# Nanobody design against a DUF4279 domain-containing protein

The target is a DUF4279 domain-containing protein from Pseudomonadota.

Target sequence: MGIAEHSVVSFRIFGDGLVPSEVTSILGCEPTHSCAKGDIRVGPKTGNKYVEKTGLWSLAAEDRRPEDIPAQILEILGKFPEDPAVWAILRSRYTMDFFCGVFMGSSNDGLEFSPEVLGALSSRGISLSLDIYDPSED

Starting nanobody, numbered sequentially along the chain: EVQLVESGGGVVQPGGSLRLSCVASRILYDDYGMAWYRQTPGNQRDWLATIFRGDKTYYADSVKGRFTVSRDNAKNTVYLQMNSLRPEDTALYYCRDPGDNYWGQGTLVTVSS

Modelled complex:
């Protein structure tokens, strides 16, 4: 089973009631990106206004070459509290996932997740979302 | 939720160039990336290129060296520069937001003499 060439991973929290500073305080970590529902963003060159349609708190891991999504998940989770009460609060309020981009090196590469990683996701109520790219011609 | 609008398609001769644009209805967060696909009638959509955080780019083998994906965050736009176009590149071209798995309506590119 081959190893995919590259992986990118972001942890994401979504919610219409999300207040980014509250999530930052709860997790003790600054996000890569965040917004509240209804935030108005102005394009710096165009002046066009964009209204955010939901709240978001997102944190990206360092990219990996070759693929190492499990390490990227543990890298991000290692920045956060482990206290189950924190995660019970978060999953009661928000939807959470790890968004994973997988860049295959061939048409037949594989992924493996340990029980440790799967348990960490399950106990926190975090989904795994995989977006897989096959560069090969048929 | 995310509205994506592709433009820049048209008719071009073999060996020619086109630049496609994809404008998003919200600020593009580059850690989700933006991807380009194309589709010919009766076939599945083919992935072409993706741009991610830090302007990291990835290409399908069929277009590597001819197509370039880029981004202008000030305009909330992702581009696909297509050079050395061939009749086989004739297709409906889509952009996609992988984060929300949302697709645009497509822009048609026809490469013919």
């Amino acid at each position: 089973m081959g190893i995919a060439e590259h992986s990118v991973v972001s942890f994401r929290i979504f919610g219409d009631g999300l207040v980014p500073s509250e999530v930052t305080s709860i997790l003790g970590c600054e996000p890569t990106h965040s917004c509240a529902k209804g935030d108005i963003r102005v394009g710096p060159k165009t002046g066009n206004k964009y209204v955010e349609k939901t709240g978001l708190w997102s944190l990206a891991a360092e990219d990996r070459r070759p693929e190492d999504i499990p390490a990227q998940i543990l890298e991000i989770l290692g920045k956060f509290p482990e206290d189950p009460a924190v995660w019970a609060i978060l999953r009661s309020r928000y939807t959470m996932d790890f968004f994973c981009g997988v860049f295959m090196g061939s048409s037949n590469d594989g992924l493996e997740f340990s029980p440790e990683v799967l348990g960490a996701l399950s106990s926190r109520g975090i989904s795994l979302s995989l977006d897989i790219y096959d560069p090969s011609e048929d | 939720e995310v509205q994506l609008v592709e433009s820049g398609g048209g008719v071009v001769q073999p060996g020619g160039s086109l630049r496609l644009s994809c404008v998003a209805s919200r600020i593009l967060y580059d850690d989700y990336g933006m991807a380009w696909y194309r589709q010919t009638p009766g076939n599945q959509r083919d992935w072409l290129a993706t741009i991610f955080r830090g302007d990291k780019t990835y290409y399908a083998d069929s277009v590597k060296g001819r197509f370039t994906v880029s981004r202008d965050n000030a305009k909330n736009t992702v581009y696909l520069q297509m050079n050395s176009l061939r009749p086989e590149d004739t297709a409906l071209y889509y952009c996609r937001d992988p984060g929300d798995n949302y697709w645009g309506q497509g822009t048609l590119v026809t490469v013919s003499s």

All structures here are predicted, and every binding outcome is computed from them rather than measured.

## 1. D100F

The binder with D100F is predicted to bind more avidly than the starting design. Asp100, in CDR3, has no stable partner, whereas Phe100 rests against target Phe14. Burying these nonpolar rings together probably outweighs the loss of a hydrogen bond from binder Asp31 to target Ser10. This mutant becomes the current lead.

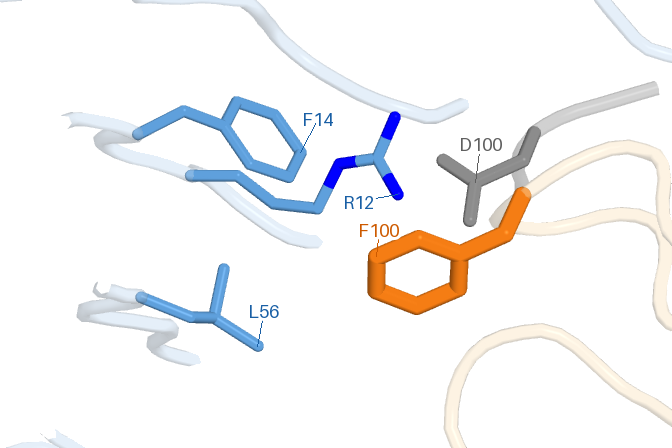
D100F near target Arg12, Phe14 and Leu56, with the old side chain gray, the new one orange and target residues blue. Each close-up shows one of several predicted models, with close polar atoms joined by dashes; the description keeps to bonds found in a majority of the models.

## 2. R26K, Y32L, R96K

Against the current lead, this mutant is predicted to bind much more weakly. In the lead, Arg26 (CDR1) and Arg96 (CDR3) form salt bridges with target Glu52 and Asp131, respectively. Tyr32 (CDR1) lies against target Ser10, Arg12 and Phe99 and hydrogen-bonds to Ser58. Lysine keeps arginine's charge but not its reach or forked tip. The mutant has no reliable modelled placement, and no single mutation can be blamed.

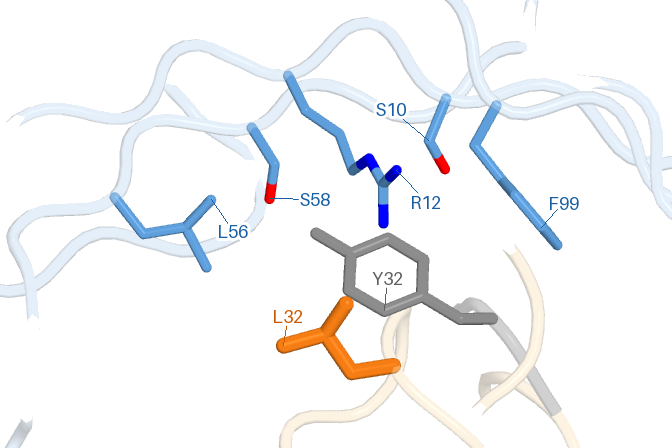
Y32L near target Ser10, Arg12, Leu56, Ser58 and Phe99.

## 3. G54A, K56T

These CDR2 mutations make the binder bind better in the prediction. Neither Gly54 nor Ala54 holds a target contact. Lys56 gives up a salt bridge with target Asp63, and Thr56 only grazes target Arg65, so the contacts do not explain the gain. Both mutations are carried into the current lead.

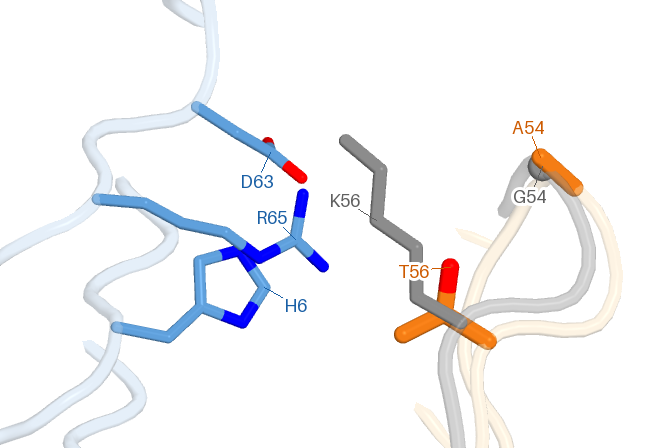
K56T and G54A near target His6, Asp63 and Arg65.

## 4. D55G

Following D55G, the binder is expected to bind far more weakly, and it no longer docks convincingly. Asp55 has no lasting target contact, so its role may be to shape CDR2, which a flexible glycine could loosen.

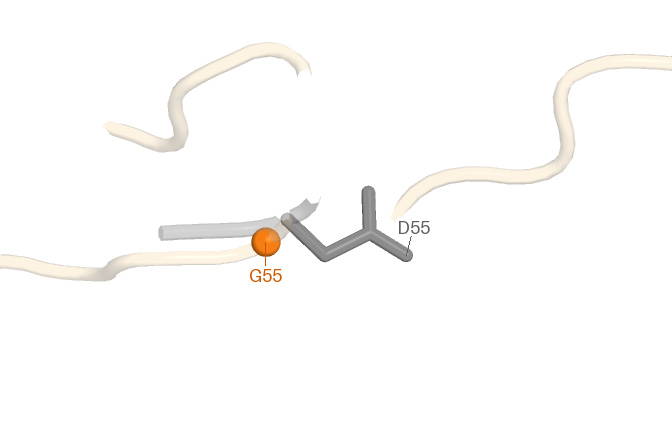
D55G, with no target residue close enough to be drawn.

## 5. R26K, Y29D

The binder with these CDR1 mutations should bind far less avidly than the current lead, and its modelled position is uncertain. Arg26 pairs with target Glu52 in the lead, while Tyr29 covers target His33 and Leu56. Aspartate replaces that broad ring with a small charged group, plausibly a poor match for leucine, though R26K may also contribute.

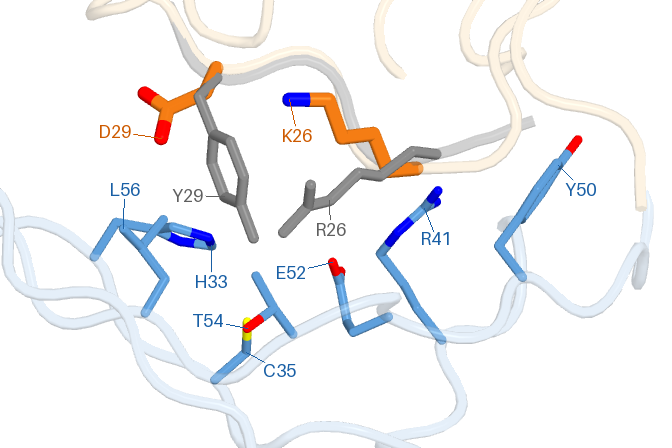
Y29D and R26K near target His33, Arg41, Glu52 and Leu56.

## 6. I27K, T56N, G99K

Compared with the current lead, this mutant binds much more weakly by prediction, with no dependable docking. In the lead, Ile27 (CDR1) leans on target Arg41, Thr56 brushes target Arg65, and the Gly99 backbone (CDR3) hydrogen-bonds to target Arg12. Both new lysines would bring positive charge toward arginines, so repulsion is a possible cause.

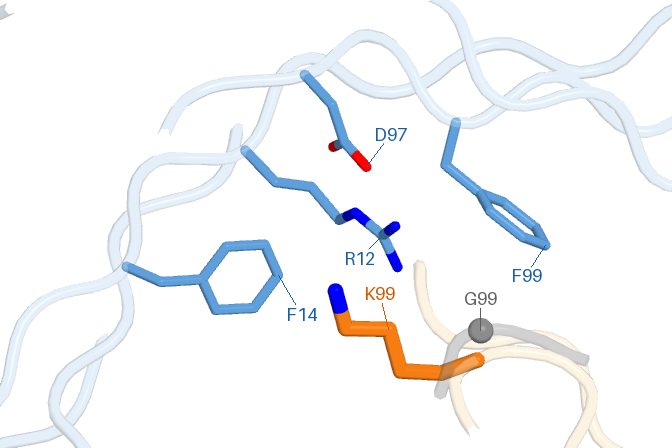
G99K near target Arg12, Phe14, Asp97 and Phe99.

## 7. D31N, R53Q, Y59W

These mutations make predicted binding far worse and leave the binding mode unresolved. In the lead, Asp31 (CDR1) sits against target Ala60, and Tyr59 (CDR2) skims target Pro135. Arg53 (CDR2) hydrogen-bonds to the backbone of target Ala61 and forms a salt bridge with Asp63. Neutral glutamine cannot keep that bridge, making R53Q a suspect, although it is not tested alone.

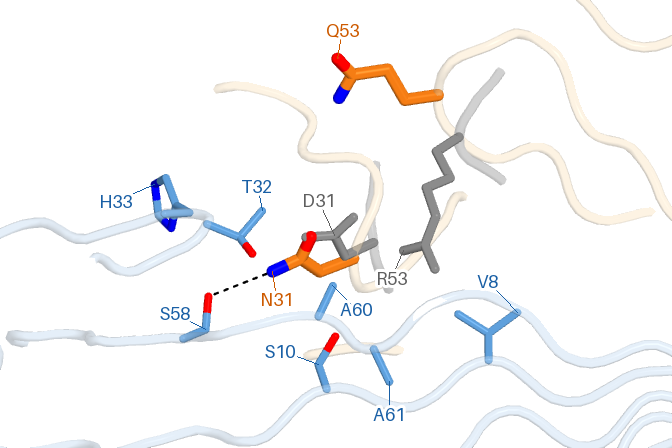
D31N and R53Q near target Ser10, Thr32, His33, Ala60 and Ala61.

## 8. F52L, T56K

Following these CDR2 mutations, the binder is expected to bind much more weakly, and no trustworthy complex emerges. The lead's Phe52 rests on target Val8, while Thr56 hardly reaches target Arg65. Earlier designs dock with Lys56, so suspicion falls more on the smaller, nonaromatic Leu52.

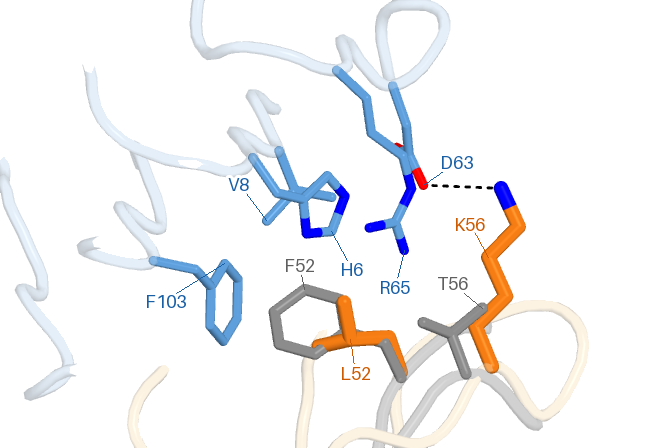
F52L and T56K near target His6, Val8, Asp63, Arg65 and Phe103.

## 9. A54T, D55G, T56K

The binder with these CDR2 mutations should bind far less avidly than the current lead, and it cannot be placed reliably. Of the original residues, only Thr56 even grazes the target, at Arg65. D55G causes a similar drop alone and could account for this one.

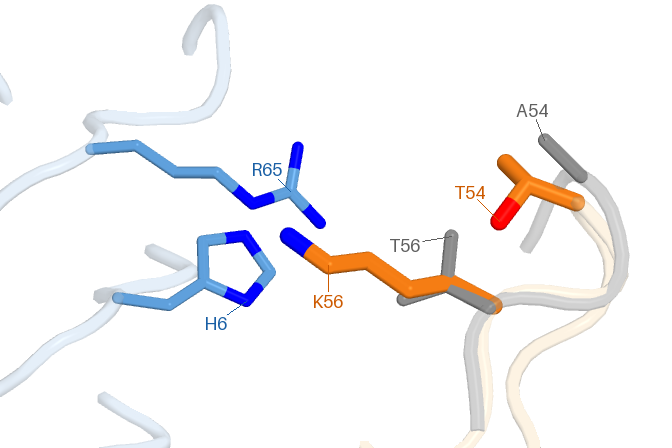
T56K and A54T near target His6 and Arg65, with the mutant laid onto the earlier design's pose.

## 10. Y58R, P98F

Relative to the current lead, this mutant is predicted to bind much more weakly. Tyr58 (CDR2) lies against target His6 and Phe103 and hydrogen-bonds to His6 and Arg65. Arg58 instead forms a salt bridge with target Glu5 and touches Phe103, Tyr133 and Ser136. In CDR3, Pro98 skims target Phe99, Asp131 and Tyr133, whereas Phe98 settles against Phe99.

The binder shifts. Its Asp31, Thr50 and Phe52 gain contacts with target Ser10, Tyr133 and Phe99, respectively, but framework Trp47 leaves target Asp134 and Pro135, and Thr50 leaves Phe103. The new contacts apparently do not repay the lost fit.

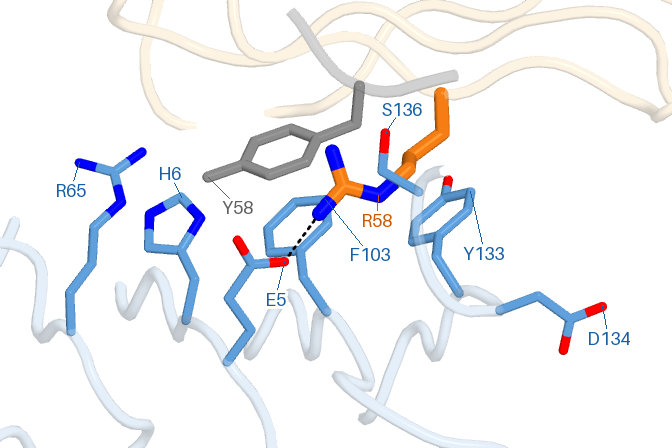
Y58R near target Glu5, His6, Arg65, Phe103, Tyr133 and Ser136.

## 11. Y29F, Y32R

These CDR1 mutations make computed binding far worse, with no credible docked arrangement. Y29F removes only the hydroxyl from the ring covering target His33 and Leu56. Y32R puts a positive charge where tyrosine touches target Ser10, Arg12, Ser58 and Phe99. Repulsion from Arg12 is plausible, but the two effects cannot be separated.

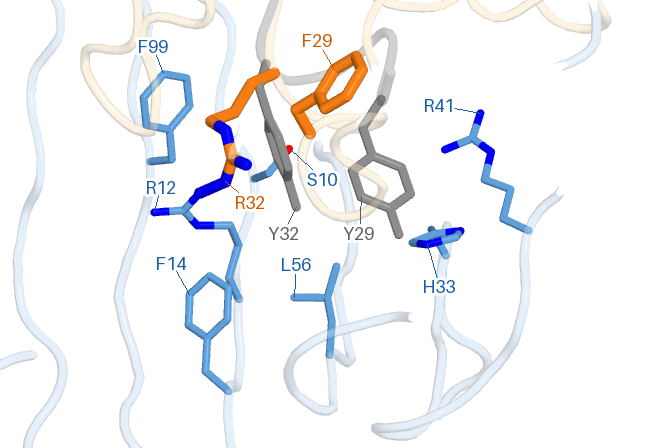
Y32R and Y29F near target Ser10, Arg12, His33, Leu56 and Phe99.

## 12. F52W, Y58L

Following these CDR2 mutations, the binder is expected to bind more weakly. Trp52 keeps phenylalanine's contact with target Val8 and extends to Phe103. Leu58 still touches target Phe103 but loses tyrosine's links to His6 and Arg65, and binder Thr50 also parts from Phe103. Leucine cannot hydrogen-bond through its side chain, which may cost more than the larger Trp52 adds.

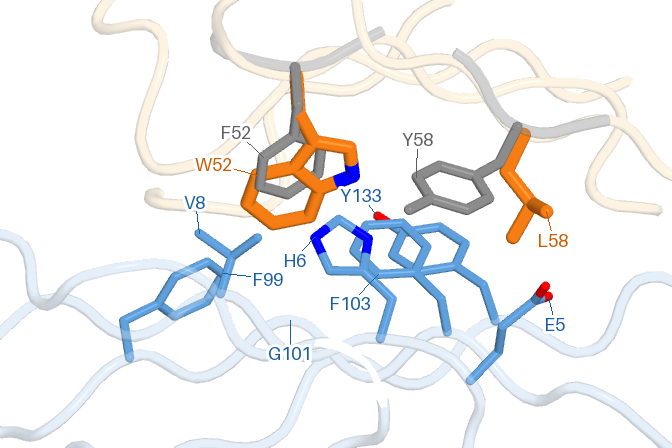
Y58L and F52W near target His6, Val8, Phe99 and Phe103.

## 13. A54G, D55G, T56K

The binder with these mutations should bind far less avidly than the current lead, and its placement is unclear. Little direct contact is at stake beyond Thr56 brushing target Arg65. Gly54 and Lys56 restore a combination that docks in earlier designs, which points again to D55G.

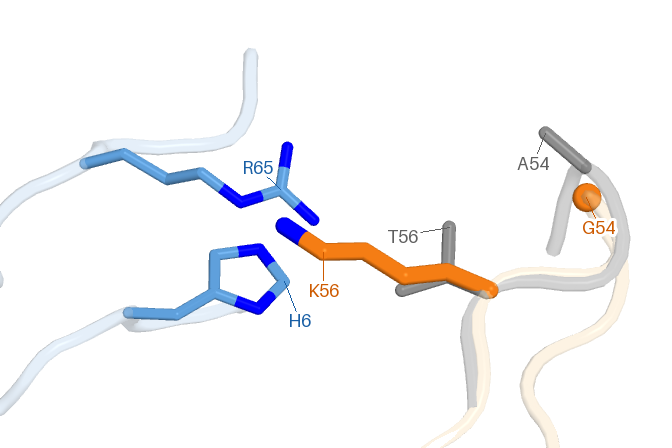
T56K and A54G near target His6 and Arg65, with the mutant laid onto the earlier design's pose.

## 14. I27F, F52V, Y58S

Against the current lead, this mutant binds much more weakly by prediction. Phe27 keeps isoleucine's contact with target Arg41, and Val52 touches target Val8 and Phe103. Ser58 stays by target Phe103 and hydrogen-bonds to the Asp134 backbone, but abandons His6 and Arg65. Although binder Thr56 now reaches Phe103, Thr50 loses it, Trp47 loses target Pro135, and Arg53 loses its bond to target Ala61. The smaller CDR2 side chains probably fill this surface less well.

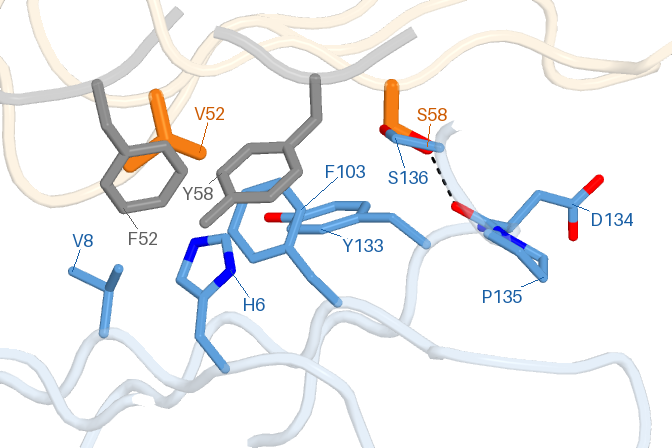
Y58S and F52V near target His6, Val8, Phe103, Tyr133 and Asp134.

## 15. I27L, F52G

These mutations make predicted binding far worse, and the model finds no convincing fit. I27L modestly reshapes the residue next to target Arg41, while F52G removes the entire side chain that covers target Val8. That lost nonpolar surface is the likelier cause.

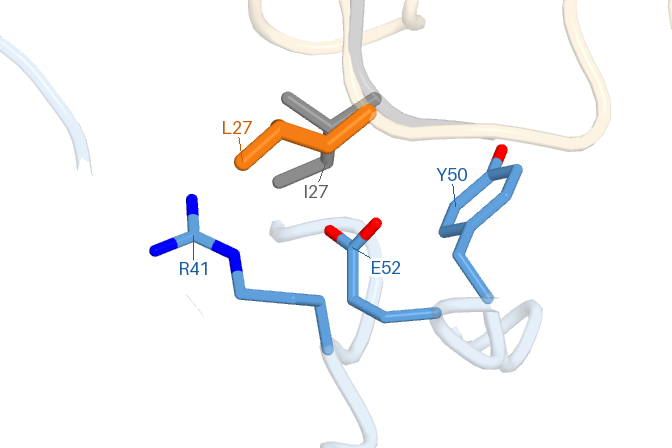
I27L near target Arg41, Tyr50 and Glu52.

## 16. Y32Q, F52W, Y58H

Following these mutations, the binder is expected to bind more strongly. Gln32 trades tyrosine's contacts with target Ser10, Arg12, Ser58 and Phe99 for one with His33. Trp52 spreads beyond target Val8 to Phe99 and Phe103. His58 loses the bond to target Arg65, but still hydrogen-bonds to His6 and lies against His6 and Phe103. Elsewhere, binder Asp31 gains target Thr32, and Tyr29 leaves target Leu56.

Trp52 also appears in mutant 12, so the different result may reflect His58 preserving the His6 contact, a contribution from Gln32, or both. This mutant becomes the current lead.

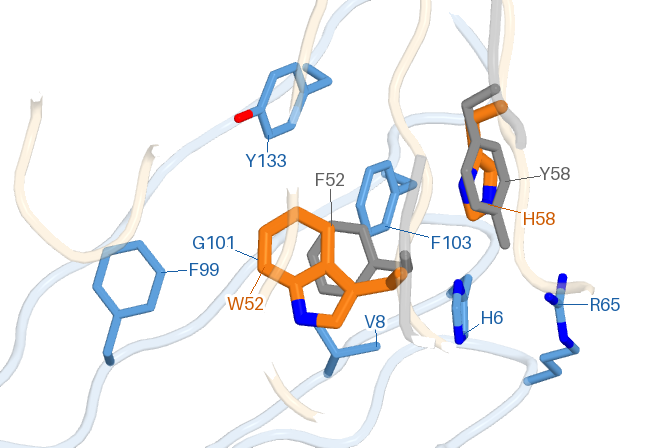
Y58H and F52W near target His6, Val8, Arg65, Phe99 and Phe103.

## What the predictions favor

Mutant 16 is the best design overall, carrying Y32Q, F52W, G54A, K56T, Y58H and D100F. Its interface is modelled with confidence, and it is predicted to bind far better than the starting nanobody.

Final sequence: EVQLVESGGGVVQPGGSLRLSCVASRILYDDQGMAWYRQTPGNQRDWLATIWRADTTHYADSVKGRFTVSRDNAKNTVYLQMNSLRPEDTALYYCRDPGFNYWGQGTLVTVSS

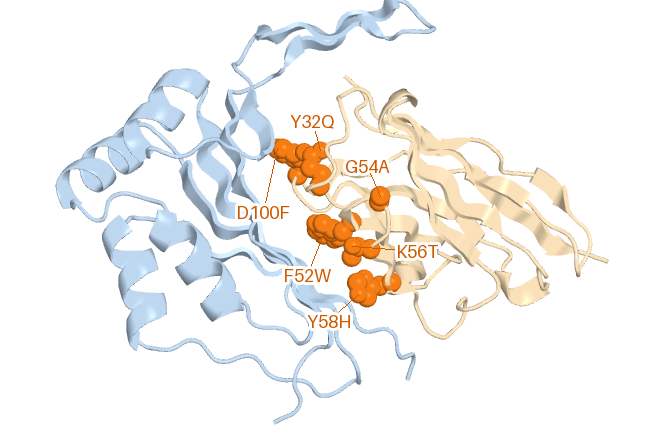
The final complex, with the target pale blue, the binder pale orange and side chains that differ from the start as orange spheres.

The predictions favor aromatic side chains against the target's nonpolar strand residues: Trp52 over Val8, Phe99 and Phe103, and Phe100 against Phe14. Binder position 58 appears to need a ring that can hydrogen-bond to target His6, such as histidine or tyrosine. Binder Trp47 and Thr50 extend the interface across target Phe103 and Tyr133 to Pro135.

Around this core, binder Arg26, Arg53 and Arg96 pair with target Glu52, Asp63 and Asp131, respectively. Binder Ile27 meets target Arg41, Tyr29 and Gln32 meet His33, and the Gly99 backbone bonds to Arg12.

The clearest change to avoid is glycine in place of binder Asp55, even though that residue has no stable target contact. On evidence from combined mutations only, the predictions also disfavor shrinking binder residue 52, losing the target His6 contact, replacing the salt-bridging arginines, and adding positive charge near target Arg12 or Arg41.